Substitutions in a minibinder against a Corynebacterium transporter substrate-binding domain-containing protein

Target sequence: MKLSPKRAVVAGSLSLATALGGCSALPKDADGSYERARGNTLVVGVSPHEPWTEVDPSTGEVTGSEARLVEGFADSIGAGVDWRVGPETELAQWMEDGDIDVAIGGLEADSPWTDQLALTRPYEKVEDDAGKTHKMVMGVGLGENKMLVELERYLSEEEH

Starting binder: SLEEKYLKAFFEYRGEPPDDNGKKLPDYDIDDEEDKKKREKDLKKVLKYQDEYYAAKEQQQQQ

The two are predicted to dock like this:
């Protein structure tokens, strides 16, 4: 058999917990996006939506307040950022397919994408020229709870 | 269990995922100091149980 002394010792103490956790575990962090990105690469889907996100059509450079925030978050977990630019409908699809880790681009708390995106709590409120308040959010994968919580930790630290 | 503590803290912090009517996440007023403190406290609790849960899960996966 292929049991090693380490497996035998650990198996004896944790096997029951693994079986219970695996059988009764809710689908959470199924893609493991946070652990995959940490120390490696955070793939960020971005839709152009000034002033939160801007994409230079000639260079592909991504800027704006949300670009700076997500770059700061990636840096705080030792990750580089890999941008994927597209409209909001593509961000939602890419997240559902597991192709991006975070979605940004002026998303709001009342976004229609809740079947594909887990939205952060609003990190900022802004008022437009018509006097309407917009509550700005970002998106992560549904069930990617650790990514969501860690992103929200970062955003709360960068709030006013 | 560790899983139950983590999920309970997570759901209390976030509220459940939006229901079939698009129920929004709990709204801590960004400009309110009591809400800022409550949010920080709730998030710290989630992070604590999150760390404990994933530490235990990693131990199990080494088997």
């Amino acid at each position: 058999m292929k049991l090693s002394p380490k497996r035998a010792v650990v198996a004896g103490s944790l096997s029951l917990a693994t079986a219970l956790g695996g059988c009764s575990a809710l689908p959470k962090d199924a893609d493991g996006s946070y652990e995959r990105a940490r120390g490696n690469t955070l793939v960020v889907g971005v839709s152009p939506h000034e002033p939160w996100t801007e994409v230079d059509p000639s260079t592909g450079e991504v800027t704006g307040s949300e670009a700076r925030l997500v770059e700061g978050f990636a840096d705080s977990i030792g990750a580089g950022v890999d941008w994927r630019v597209g409209p909001e409908t593509e961000l939602a699809q890419w997240m559902e397919d597991g192709d991006i880790d975070v979605a940004i681009g002026g998303l709001e708390a009342d976004s229609p994408w809740t079947d594909q995106l887990a939205l952060t709590r609003p990190y900022e409120k802004v008022e437009d020229d018509a006097g309407k308040t917009h509550k700005m959010v970002m998106g992560v994968g549904l069930g990617e709870n650790k990514m969501l919580v860690e992103l929200e930790r970062y955003l709360s630290e960068e709030e006013h | 269990s560790l899983e139950e503590k983590y999920l309970k803290a997570f759901f209390e912090y976030r509220g459940e995922p939006p229901d079939d009517n698009g129920k929004k996440l709990p709204d801590y007023d960004i400009d309110d100091e009591e809400d800022k403190k409550k949010r920080e406290k709730d998030l710290k609790k989630v992070l604590k149980y999150q760390d404990e849960y994933y530490a235990a899960k990693e131990q199990q996966q080494q088997q």

All structures and binding outcomes here are computed rather than measured.

Step 1. The binder bearing Leu43→Tyr and Gln63→Trp is predicted to stick to the target worse than the starting design. Leu43, in helix 2, rests against target Arg153, while the terminal Gln63 has no lasting contact. The variant cannot be placed reliably on the target, so contacts cannot show which substitution is responsible. Both are dropped.

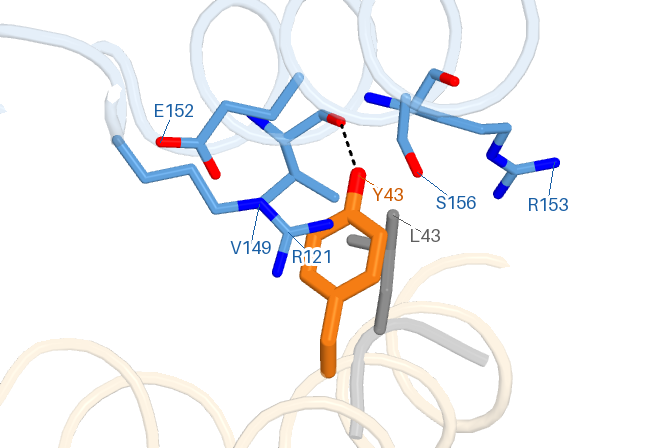
Leu43→Tyr, with the old side chain in gray, the new one in orange, and target residues including Val149, Glu152 and Arg153 in blue. In every panel, a dashed line is a polar contact in that particular model; the description keeps to bonds found in a majority of the models.

Step 2. In silico, the Leu7→Gln variant's affinity improves over the starting design. In helix 1, Leu7 grazes target Leu26, and Gln7 brushes Ser24 and Ala25 as well. A polar amide may suit this lightly contacting position, but such faint contacts explain little. Gln7 is kept.

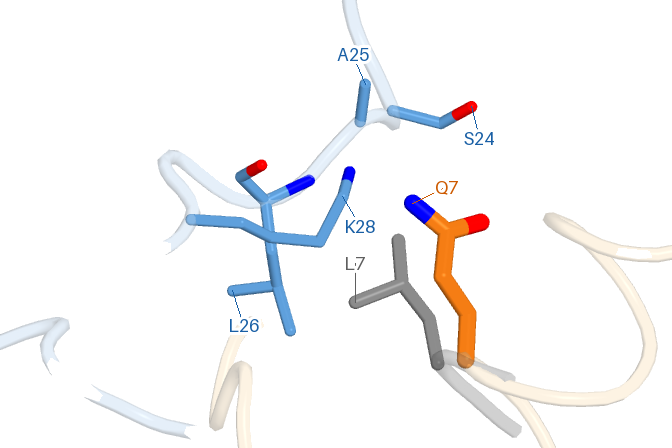
Leu7→Gln beside target Ser24, Ala25, Leu26 and Lys28.

Step 3. After Tyr13→Phe and Arg14→Lys, the binder is expected to lose affinity relative to the best design so far. Both helix 1 residues give up polar bonds to target Glu152: Phe13 lacks the hydrogen-bonding hydroxyl, and Lys14 loses the salt bridge, though it still bonds to the backbone of target Leu119. The binder shifts, and its Arg39 pairs with Glu152, apparently without compensating. Neither substitution is kept.

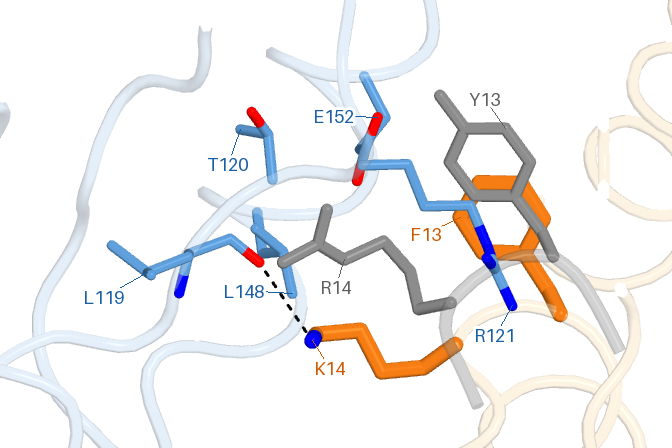
Tyr13→Phe and Arg14→Lys with target Leu119, Arg121, Leu148 and Glu152.

Step 4. Together, Gln7→His, Arg14→Gly and Glu16→Ser are predicted to be unfavorable for binding. His7 meets target Lys28 in a shifted pose, and position 16 stays out of steady contact. Gly14 forfeits arginine's interactions with target Leu119, Leu148 and Glu152 and may loosen helix 1, making it the likeliest cause. All three are dropped.

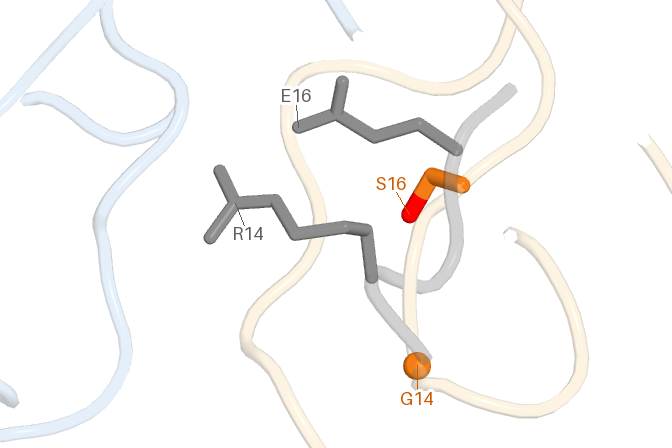
Arg14→Gly and Glu16→Ser, with the old binder overlaid on the new pose and no target residue near enough to draw.

Step 5. The binder bearing Glu3→Leu, Gln7→Ser and Arg39→Lys is modelled to stick about as well as the best design so far. Leu3 grazes target Leu26 and Pro27, and Ser7 lies against Leu26. In helix 2, Lys39 keeps arginine's hydrogen bond to the backbone of target Pro122 but trades the Glu159 salt bridge for contact with Arg121. Gains and losses may cancel, and nothing is carried forward.

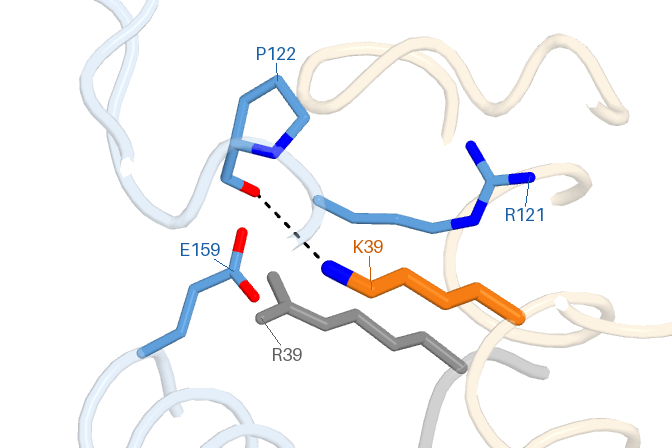
Arg39→Lys with target Arg121, Pro122 and Glu159.

Step 6. The computed affinity of the Gln50→Tyr variant declines relative to the best design so far. Gln50, in helix 2, lies against target Lys146 and hydrogen-bonds to Glu150. Tyr50 retains the Lys146 contact but bonds to target Asp29 instead, while binder Tyr54 loses its own bond to that aspartate. The larger ring seems to abandon one partner and compete for another. Gln50 stays.

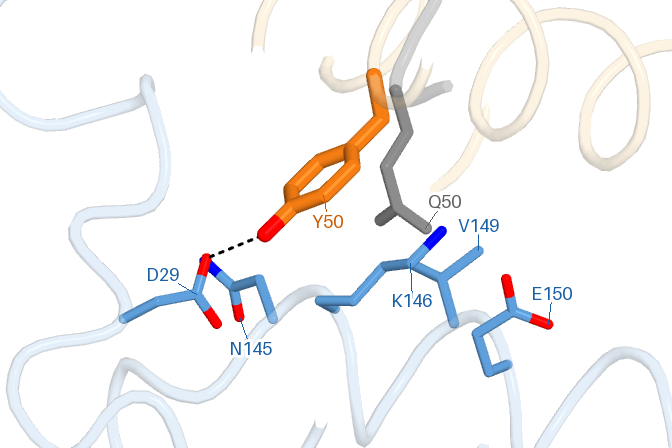
Gln50→Tyr with target Asp29, Lys146 and Glu150.

Step 7. After Pro17→Phe and Gln50→Tyr, predicted affinity is on par with the best design so far. Tyr50 again exchanges target Glu150 for target Asp29, and position 17, at the end of helix 1, has no steady contact before or after. Phe17 appears to offset the tyrosine's cost, perhaps through the accompanying shift in pose. The pair is not adopted.

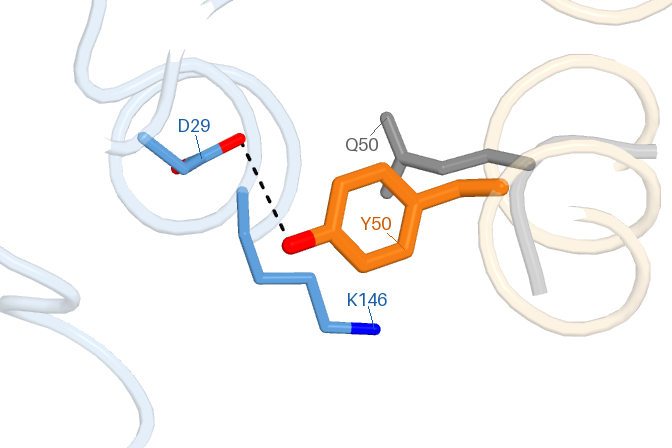
Gln50→Tyr near target Asp29 and Lys146, with the old binder overlaid on the new pose.

Step 8. Lys24→His with Arg39→Ile is predicted to be favorable for binding. Loop position 24 has no lasting contact in either form. Ile39 gives up arginine's bonds to target Pro122 and Glu159 and leans on Arg121. A neutral, aliphatic neighbor may suit that target arginine better than another positive charge, though neither substitution is tested alone. Both are kept.

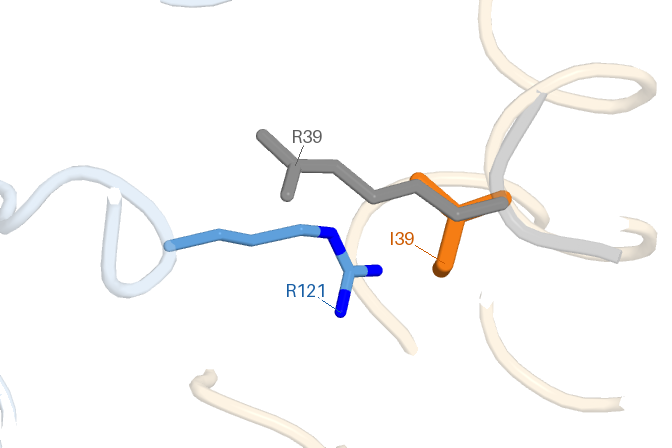
Arg39→Ile near target Arg121, with the old binder overlaid on the new pose.

Step 9. The binder bearing Glu16→Val and Ile30→Pro is predicted to hold the target better than the best design so far. Position 16 still has no steady partner. In the loop, Ile30 touches target Tyr123 and Lys125, whereas Pro30 lies along the whole stretch from Pro122 to Lys125. Binder Tyr28 also gains a backbone hydrogen bond to target Lys135. Proline may stiffen the loop in a useful shape, although Val16 could contribute. Both are carried forward.

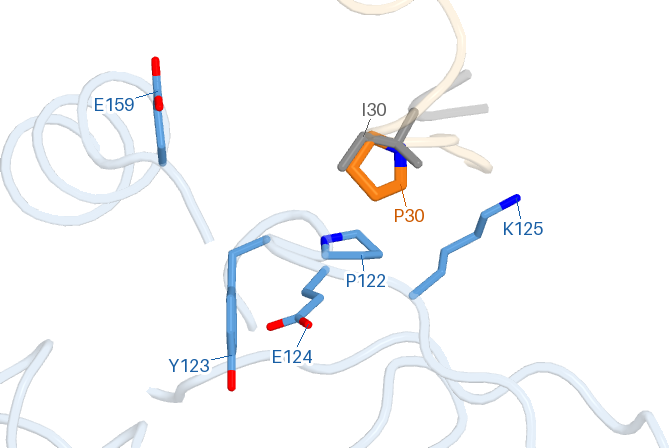
Ile30→Pro with target Pro122, Tyr123, Glu124 and Lys125.

Step 10. In silico, affinity with Arg14→Gln, Gly15→Trp and Gln50→Asp falls far below that of the best design so far. Trp15 covers target Thr120 to Pro122, where glycine only grazed Arg121, and Asp50 replaces the bond to target Glu150 with a salt bridge to Lys146. Gln14, however, loses arginine's hold on target Leu119, Leu148 and Glu152, and the binder shifts, shedding loop contacts. These losses probably outweigh the additions. All three are dropped.

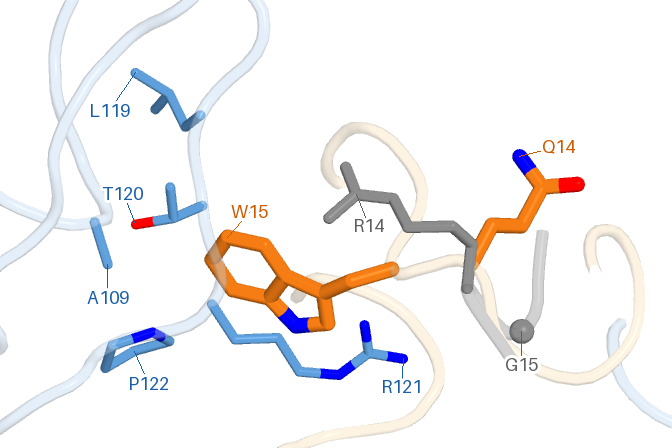
Arg14→Gln and Gly15→Trp near target Leu119 to Pro122, with the old binder overlaid on the new pose.

Step 11. After Pro17→Phe alone, the binder is expected to lose affinity relative to the best design so far. Neither residue steadily contacts the target, so the cost seems indirect. New hydrogen bonds form to target Asn145, but binder Phe10, Tyr13 and Lys23 lose contact with target Leu148, Val149 and Asp115, respectively. Pro17 stays.

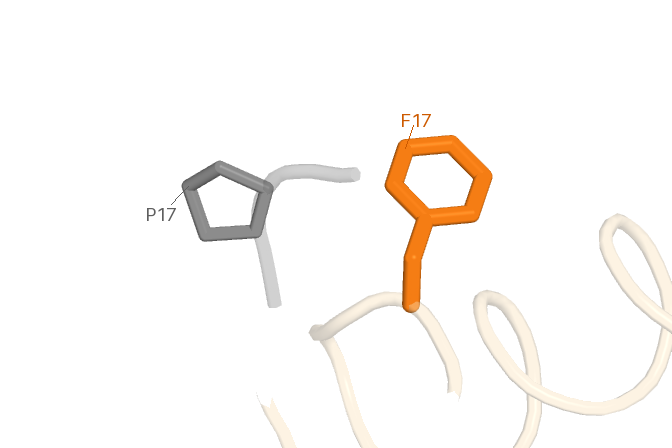
Pro17→Phe, with the old binder overlaid on the new pose and no target residue near enough to draw.

Step 12. Leu25→Lys with Leu43→Phe is predicted to be strongly unfavorable for binding. Loop residue Leu25 sits against target Ala109 and Thr120, contacts that Lys25 loses as the pose shifts. Phe43 extends leucine's contact with target Arg153 to Val149 and Glu152. Replacing a hydrophobic loop contact with a charge is the more plausible cause, though it is not isolated. Neither is kept.

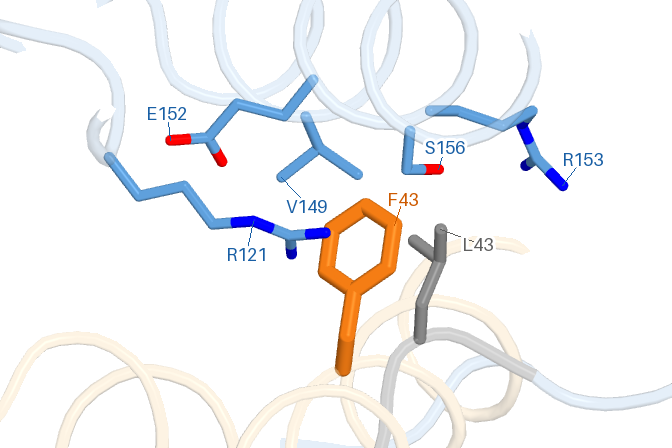
Leu43→Phe with target Val149, Glu152 and Arg153.

Step 13. The binder bearing Phe11→Lys, Pro17→Phe and Pro18→Ala is modelled to stick better than the best design so far. None of the old residues has a steady contact, and of the new ones only Phe17 finds one, on target Arg121. The binder shifts, bringing its His24 against target Ala109 and Leu119. Since Phe17 alone was unfavorable, its companions matter; removing the adjacent proline may let the ring reach the target. All three are kept.

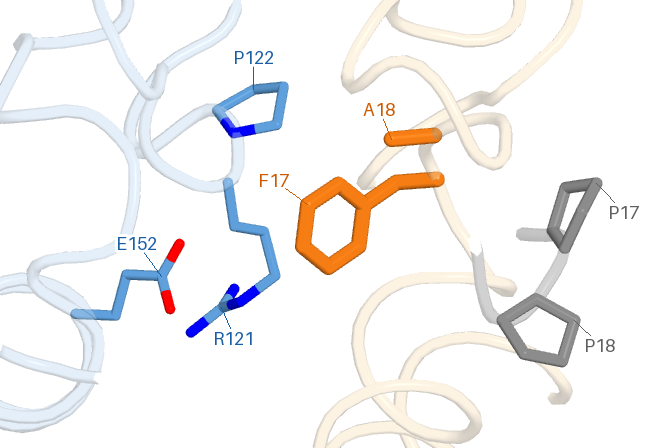
Pro17→Phe and Pro18→Ala near target Arg121, Pro122 and Glu152, with the old binder overlaid on the new pose.

Step 14. Computed affinity with Phe10→Leu, Pro26→Tyr and Ile39→Thr declines relative to the best design so far. Phe10, in helix 1, spans target Asn145, Leu148 and Val149, but the smaller Leu10 reaches only Asn145. In the loop, Tyr26 adds contact with target Ala109 and Asp110, while Thr39 remains against target Arg121. The pose shifts, undoing the contacts just gained by binder Phe17 and His24. Lost hydrophobic coverage may explain the decline. The set is dropped.

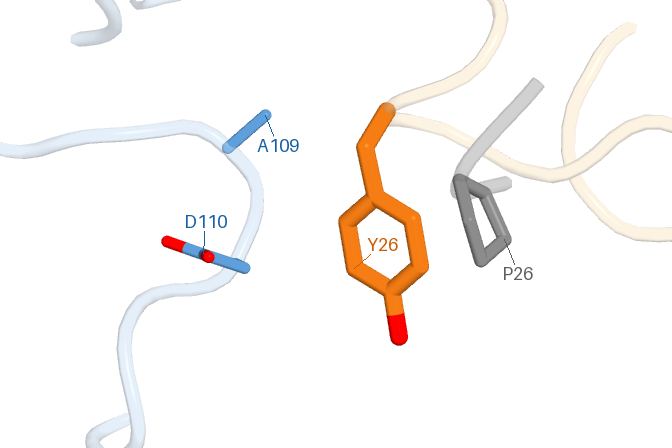
Pro26→Tyr near target Ala109 and Asp110, with the old binder overlaid on the new pose.

Step 15. After Tyr13→His and Gln50→Asn, the binder shows a large predicted loss in affinity relative to the best design so far. His13 still hydrogen-bonds to target Glu152, but loses tyrosine's packing there and its bond to Arg121. Asn50, a carbon shorter than glutamine, touches target Lys146 but loses the Glu150 bond. Both side chains may simply be too short, and neither is kept.

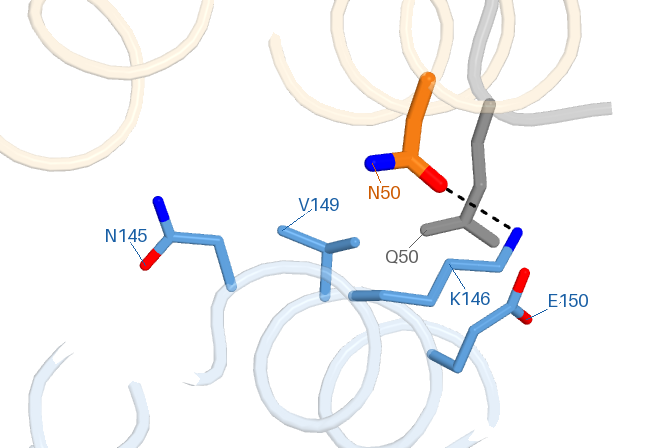
Gln50→Asn with target Lys146, Val149 and Glu150.

Step 16. Together, Ile39→Leu, Leu43→Phe and Gln50→His are predicted to be favorable for binding. Leu39 maintains contact with target Arg121. Phe43 settles against target Glu152 and Arg153, where Leu43 had come to only skim the surface. His50 preserves glutamine's contact with target Lys146 and bond to Glu150, and adds packing against Val149 and Glu150. Helix 2 seems to fit more closely, though no single substitution can be credited. All three are kept.

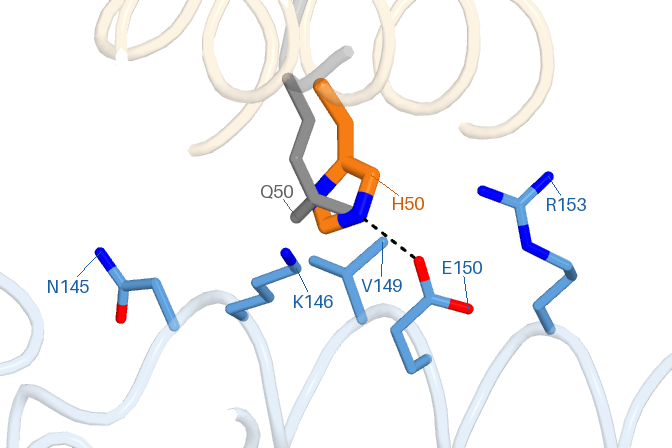
Gln50→His with target Lys146, Val149, Glu150 and Arg153.

The best design overall comes from step 16 and is predicted to bind far better than the start: SLEEKYQKAFKEYRGVFADDNGKHLPDYDPDDEEDKKKLEKDFKKVLKYHDEYYAAKEQQQQQ

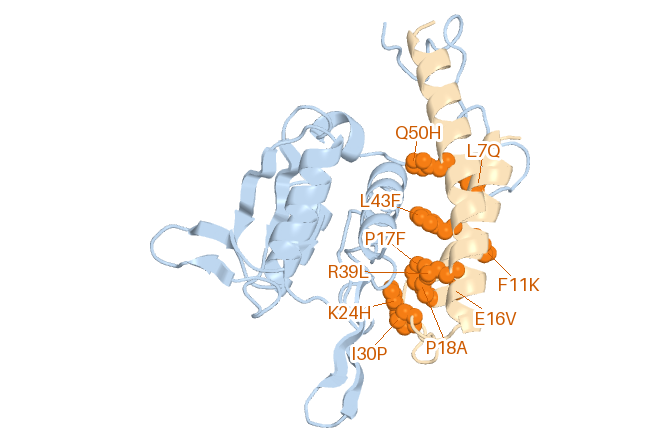
The final complex, with the target in pale blue, the binder in pale orange and side chains that differ from the start as orange spheres.

The predictions favor a binder that covers the target helix from Asn145 to Arg153 with rings while bonding to its glutamates. In binder helix 1, that means a large aromatic at 10 over target Leu148 and Val149, and tyrosine at 13 and arginine at 14 to hold target Glu152. In helix 2, they favor an aliphatic residue at 39 beside target Arg121, and at 50 a side chain such as histidine that hydrogen-bonds to target Glu150. Binder Phe43 can fit against target Arg153, and binder Tyr54 bonds to target Asp29.

Between these regions, the favored design lays Phe17 and His24 against target Arg121 and Pro122, and sets Pro30, flanked by two aspartates, against target Lys125. Most of these preferences are inferred from combined substitutions, and Phe17 in particular depends on its context. The predictions argue against shrinking binder positions 10, 13 or 14, giving up the bond to target Glu150, or placing a lysine at binder position 25.